# Side-chain swaps in a minibinder against a Bacillaceae FeS cluster biogenesis protein

The starting design is a 75-residue minibinder that lays two helices across loops and strands of its target, an FeS cluster biogenesis domain-containing protein from Bacillaceae. Every structure and effect described here is a prediction, and none rests on measurement.

Target sequence: MNIEIKEAAIEQLKKVDYKENEGVRIEAIYVGSCSIYVEHELKIDNKNEDDERFIIDGVPILISRESKKHLPDKVFLNYSDGLGYKLYSDEETLRYNLQLNRVN

Starting design: MSSEEERRRELRERIVRLLDDLEEVEEDYLDKVRNEIRRTPSPEDARIAVEKARQDFLDAYENIVSKIRETIRQL

Modelled complex:
């Protein structure tokens, strides 16, 4: 899996003090019984056994085994004032207006 | 340039950037609708995907417009 974080997003993510076991979780959750829709979230969360951890320009990223199934092989994360965090691939935008919330 | 003039310049530049973000959201929405119409693997699946794209667009649109209006108030 390949993750690219644009400079504006790196700057924004570095405003957070990450605890030793914390990272930015990129979450992709299959939702719906009759559809193939994936919901996306960004969270500051603790690493679990199922997580793969990436360090990108000093920012810890977490992706669970389950979320990896629902993400493209290459993802980009950017940030702007109006779009908030934008998660996308070479083919399409996955989600914009993502917010970064600390869980627990 | 006075510090007040610099502040207003920065606010105007923020408004322009927010307008650029709004244009990007609109382009993404139109592209999604266009692609779903062309693809049409199922009329029901296309309808659901277009409605989701519409909801995502409206949420982002309202958020950006709100920020533009607030920034104008600060001029």
């Amino acid at each position: 899996m390949n993750i690219e974080i644009k400079e504006a997003a790196i700057e924004q993510l570095k405003k957070v003090d990450y605890k030793e076991n914390e990272g930015v979780r990129i979450e992709a959750i299959y939702v719906g019984s009759c559809s193939i829709y994936v919901e996306h979230e960004l969270k500051i969360d603790n690493k679990n056994e199922d997580d793969e951890r990436f360090i990108i320009d000093g920012v810890p990223i977490l992706i669970s085994r389950e979320s990896k199934k629902h993400l493209p092989d290459k993802v980009f994360l950017n940030y702007s004032d109006g779009l908030g965090y934008k998660l996308y691939s070479d083919e399409e935008t996955l989600r914009y207006n993502l917010q970064l919330n600390r869980v627990n | 340039m006075s510090s007040e003039e610099e502040r207003r310049r920065e606010l105007r530049e923020r408004i322009v950037r927010l307008l650029d973000d709004l244009e990007e959201v609109e382009e993404d929405y139109l592209d999604k609708v266009r692609n779903e119409i062309r693809r049409t693997p199922s009329p029901e699946d296309a309808r659901i995907a277009v409605e989701k794209a519409r909801q995502d667009f409206l949420d982002a649109y309202e958020n950006i417009v709100s920020k533009i209006r607030e920034t104008i108030r600060q001029l």

The binder surrounds the target's S80–L83 loop with R14, L18 and D21 from helix 1 and I64 and K67 from helix 2. Binder E24 and D28 form salt bridges with target K86, while binder V25, D28 and A60 gather around target Y96. Farther along, binder K52 rests against target Y37.

Each round alters the parent sequence, meaning the best design so far, and is judged against it.

## Round 1: D to L at position 21

Computed binding goes down with this helix 1 swap. Binder D21 hydrogen-bonds to target S80 and the backbone of G82. Leucine still touches that loop but cannot form these bonds, which probably explains the decline.

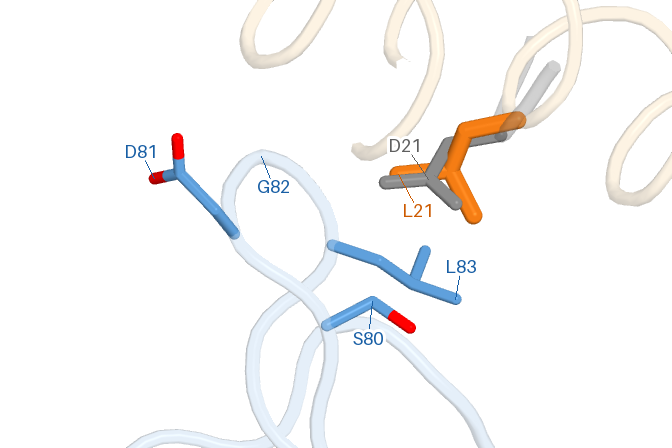
D to L at position 21 beside target S80–L83, with the old side chain gray, the new one orange and target residues blue. Each close-up shows one of several predicted models, with close polar atoms joined by dashes; the description keeps to bonds found in a majority of the models.

## Round 2: L to R at position 18

Arginine here is predicted to diminish binding. Where leucine leans on target D81, arginine forms a salt bridge with it. However, binder R14 loses its own bridge to D81 and binder D21 loses its hydrogen bonds, so the added charge appears to disrupt more than it supplies.

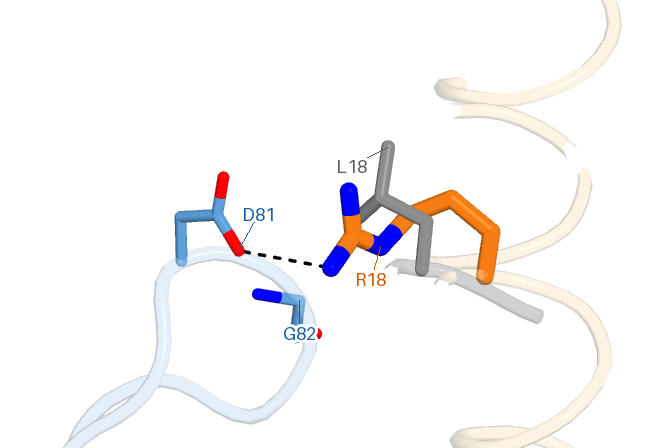
L to R at position 18, with target D81 and G82.

## Round 3: T to H at position 40

Computed binding goes up sharply, and the swap joins the parent sequence. Threonine in this binder loop has no stable contact with the target, and histidine only grazes target I36. Elsewhere, binder R39 and K52 gain salt bridges to target E92 and E39, respectively, and binder I48 meets target I36. The benefit may therefore come from how this end of the binder settles.

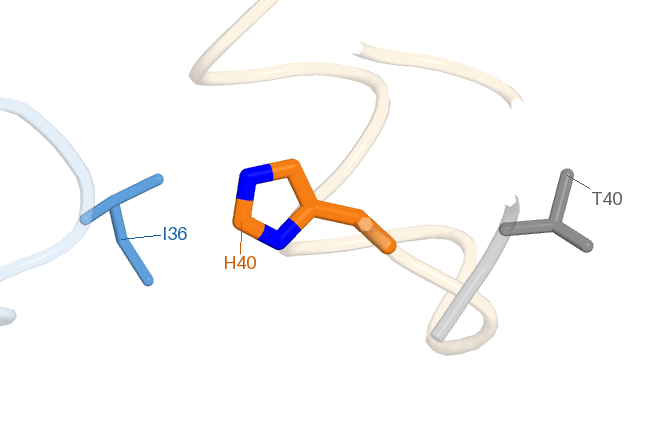
T to H at position 40 near target I36, with the earlier binder superimposed on the new pose.

## Round 4: K to W at position 32

Tryptophan sends computed binding down. Binder K32, on helix 1, pairs with target E92 and hydrogen-bonds to the backbone of target T93. The ring instead lies against target Y96, apparently a poor exchange for those polar links.

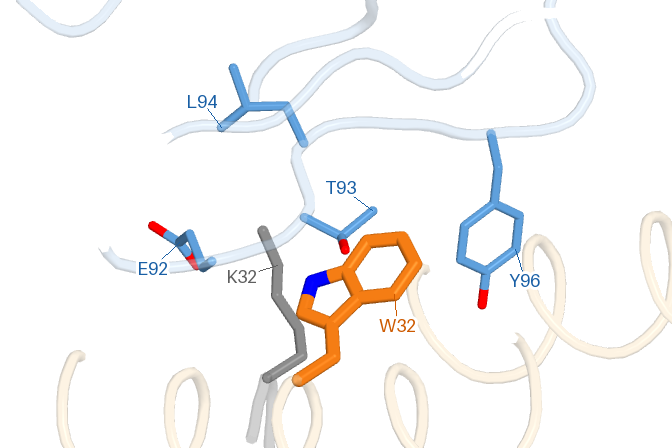
K to W at position 32, with target E92, T93, L94 and Y96.

## Round 5: D to N at position 21 and D to V at position 28

Together these swaps leave computed binding about level, and neither is kept. Binder N21 preserves the hydrogen bonds to target S80 and G82, suggesting that they need no negative charge. Binder V28 stays against target T93 and Y96 but gives up aspartate's hydrogen bonds to them and its bridge to target K86. Opposing effects could be hidden in the pair.

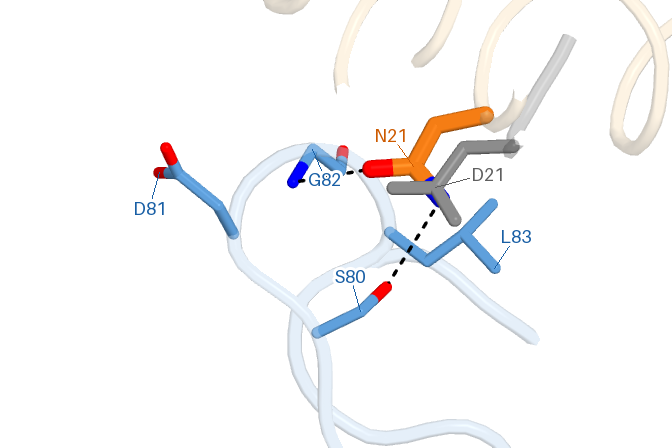
D to N at position 21, beside target S80–L83.

## Round 6: E to F at position 24

This swap is predicted to diminish binding. Phenylalanine spreads over target L83, K86, T93 and Y96, but cannot replace glutamate's salt bridge to K86. Binder D28 also loses its bonds to K86 and T93. The wider contact seems not to repay the lost polar interactions.

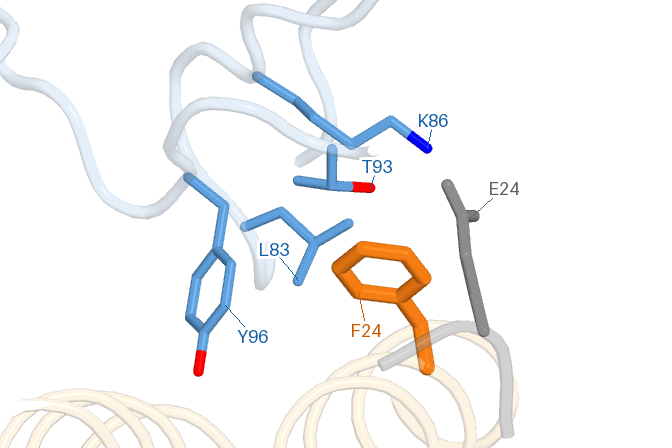
E to F at position 24, among target L83, K86, T93 and Y96.

## Round 7: L to E at position 18 and D to Y at position 21

Computed binding goes down for the pair. Binder E18 loses leucine's contact with target D81, plausibly through charge repulsion, and binder Y21 covers the loop without aspartate's hydrogen bonds. The bridges from binder R14 and K67 to D81 also disappear. Neither swap can be blamed alone.

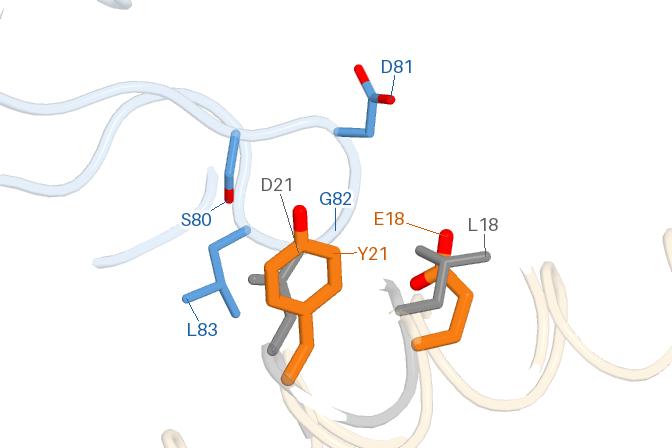
L to E at position 18 and D to Y at position 21, with target S80–L83.

## Round 8: A to E at position 49

With glutamate at this helix 2 site, computed binding goes down. Both side chains merely brush target I36, so the local contacts do not explain the result. Farther away, binder K32 loses its hydrogen bond to the backbone of target T93.

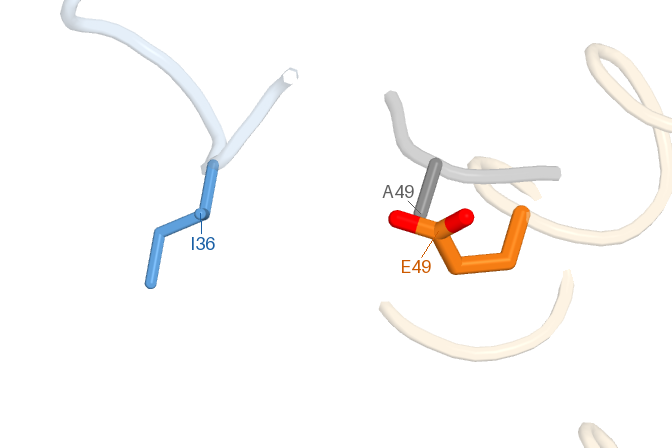
A to E at position 49, near target I36.

## Round 9: N to L at position 35 and Y to K at position 61

The combination is predicted to boost binding, and both swaps carry forward. Binder N35 hydrogen-bonds to the backbone of target E91, whereas leucine lies against target E92. Binder position 61 has no lasting target contact with either side chain. The contacts offer no clear explanation, and the credit cannot be divided.

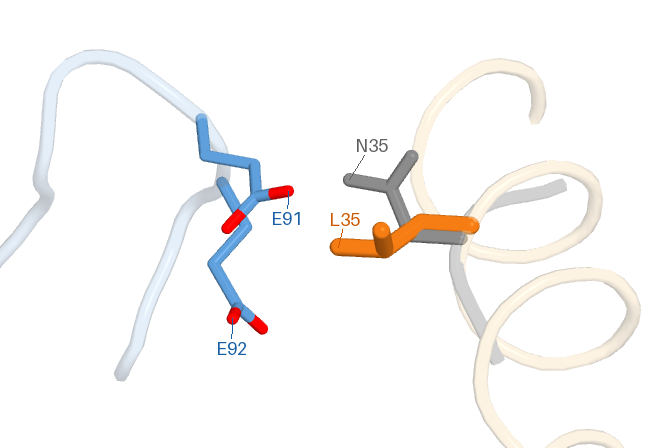
N to L at position 35, with target E91 and E92.

## Round 10: E to W at position 24 and A to M at position 60

Computed binding goes down steeply. Both larger side chains reach target L83 and Y96, while binder V25 loses contact with Y96. As with phenylalanine at 24, the bridges from binder positions 24 and 28 to target K86 vanish. Crowding and lost charge pairing are plausible causes, though each swap's share is unknown.

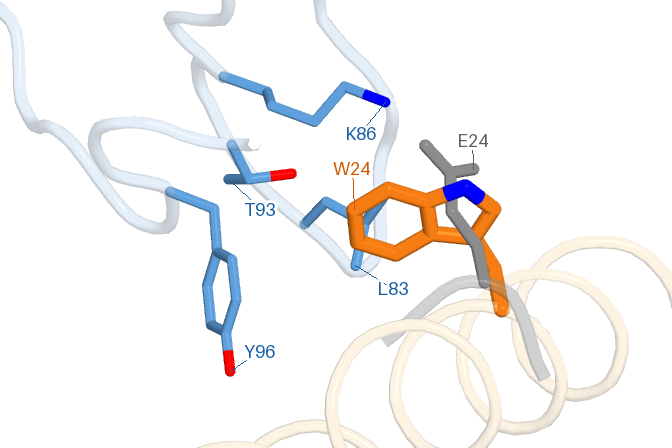
E to W at position 24, with target L83, K86, T93 and Y96.

## Round 11: D to T at position 45

Predicted binding hardly moves, so the parent sequence stands. Threonine on helix 2 settles against target I36, where aspartate has no persistent contact, but this small addition brings no evident advantage.

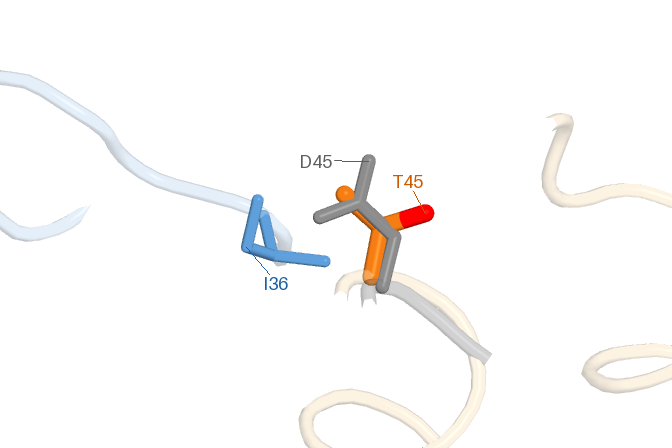
D to T at position 45, beside target I36.

## Round 12: I to H at position 64

Histidine is predicted to diminish binding greatly. Binder I64 sits against target G82, where the lack of a side chain allows a close approach. Histidine adds a hydrogen bond to that backbone and reaches target L83, while binder E24 loses touch with L83 and binder D28 loses its hydrogen bond to target Y96. A polar ring may fit here less well than a branched hydrocarbon.

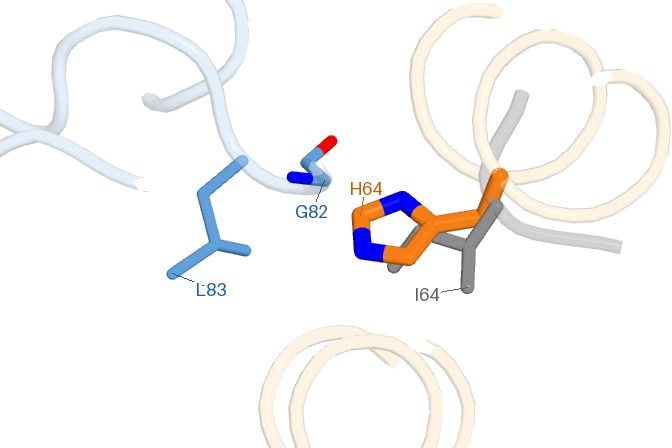
I to H at position 64, with target G82 and L83.

## Round 13: A to L at position 60 and N to H at position 63

Computed binding holds roughly steady, and neither swap is retained. Binder L60 touches target Y96 as alanine does, and binder H63, like the parent sequence's asparagine, only skims target G82 and N97.

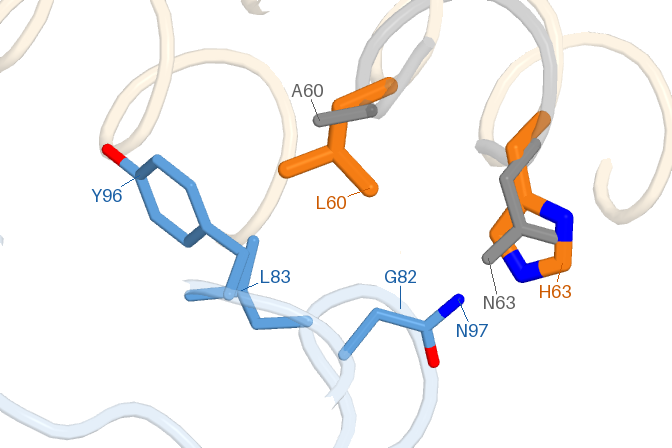
A to L at position 60 and N to H at position 63, with target G82, L83, Y96 and N97.

## Round 14: L to E at position 35

There is little change in computed binding, and leucine stays. Glutamate keeps the contact with target E92 and adds target E91, although both are acidic. This suggests that the gain in round 9 does not depend on a hydrophobic side chain at 35.

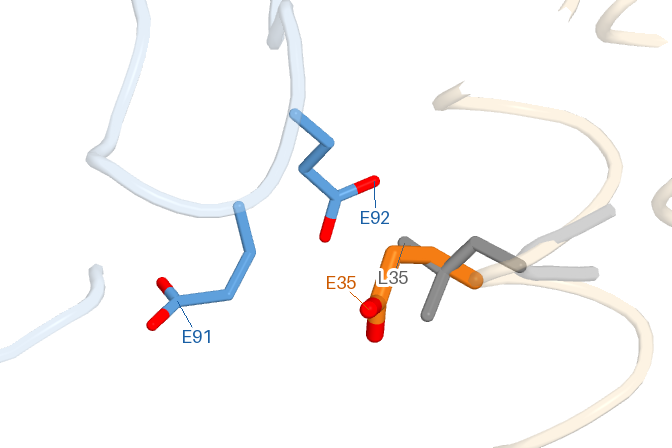
L to E at position 35, alongside target E91 and E92.

## Round 15: I to Q at position 64

Computed binding goes down with glutamine. It touches target L83 as well as G82, but binder L18 and D21 no longer nestle against target D81 and G82, respectively. Taken with histidine, this points to a preference for nonpolar isoleucine over polar replacements.

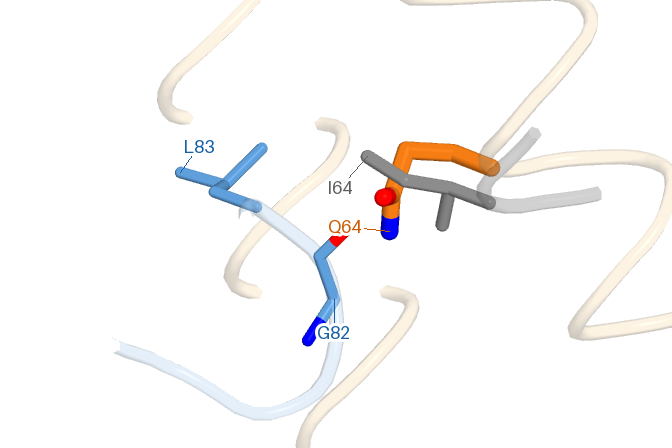
I to Q at position 64, next to target G82 and L83.

## Round 16: D to L at position 28

Leucine is predicted to boost binding and enters the parent sequence. It trades aspartate's salt bridge and hydrogen bonds for nonpolar contact with target K86, T93 and Y96. The lysine's carbon chain, the threonine's methyl and the tyrosine's ring may together favor a hydrophobic partner. Binder K52 and D56 also gain bridges to target E39 and R95, respectively.

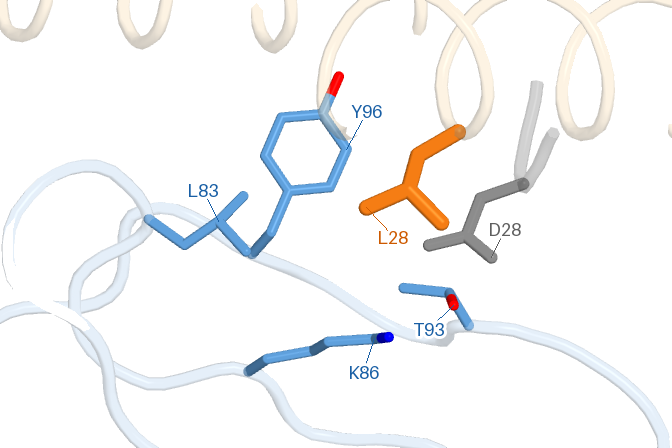
D to L at position 28, among target L83, K86, T93 and Y96.

## Round 17: L to W at position 28

Computed binding goes down by a wide margin. Tryptophan keeps leucine's contacts with target T93 and Y96 but leaves K86. It hydrogen-bonds to the T93 backbone, while binder K32 loses its bond there and binder V25 and L35 part from target L83 and E92. The ring is probably too bulky for this site.

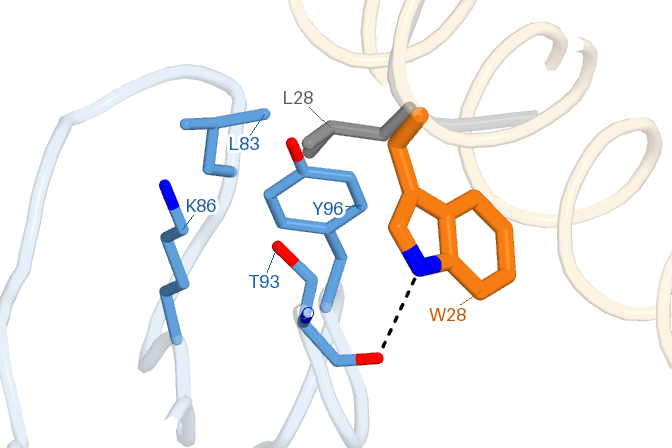
L to W at position 28, with target L83, K86, T93 and Y96.

## Round 18: E to R at position 62

Reversing this charge leaves computed binding essentially unchanged, and the swap is dropped. Neither side chain at this helix 2 position engages the target consistently, which fits the lack of effect.

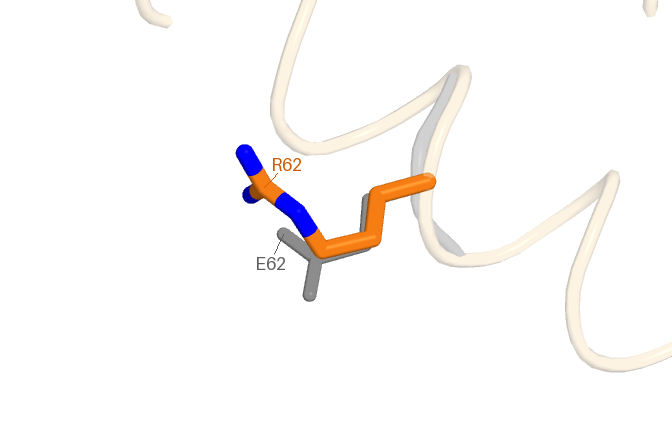
E to R at position 62, with no target residue near enough to draw.

## The final design

The best design overall comes from round 16: MSSEEERRRELRERIVRLLDDLEEVEELYLDKVRLEIRRHPSPEDARIAVEKARQDFLDAKENIVSKIRETIRQL

It carries T to H at position 40, N to L at position 35, Y to K at position 61 and D to L at position 28. Its computed binding is far above that of the start, and its interface is modelled with confidence.

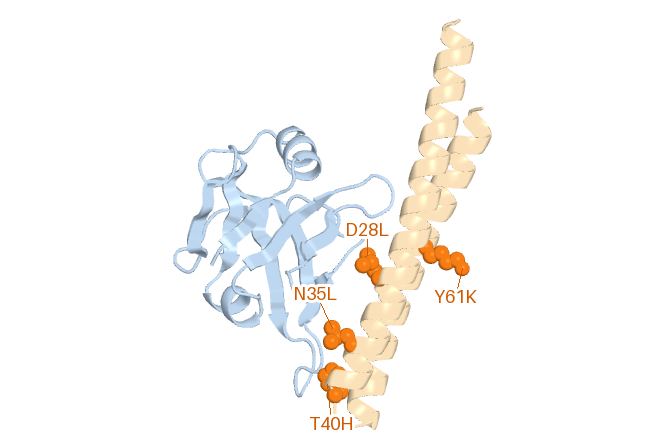
The final complex, with the target pale blue, the binder pale orange and side chains that differ from the start as orange spheres.

## What the predictions favor against this target

At the target's S80–L83 loop, the predictions favor a small hydrogen-bonding side chain at binder position 21, nonpolar L18 and I64, and positive R14 and K67 to pair with target D81. Around target K86, T93 and Y96, they favor glutamate at binder position 24, a medium-sized hydrophobic residue such as leucine at 28, and lysine at 32 reaching target E92 and the T93 backbone. Histidine is preferred to threonine at binder position 40, near target I36, in a pose where binder R39, K52 and D56 meet opposite charges. Binder positions 35, 45, 60, 62 and 63 appear more permissive.

The swaps to avoid are aromatic rings at binder positions 24, 28 and 32, polar residues at 64, arginine at 18, glutamate at 49 and those that remove the hydrogen bonds at 21. Several of these add contacts of their own while neighboring ones disappear, and computed binding goes down.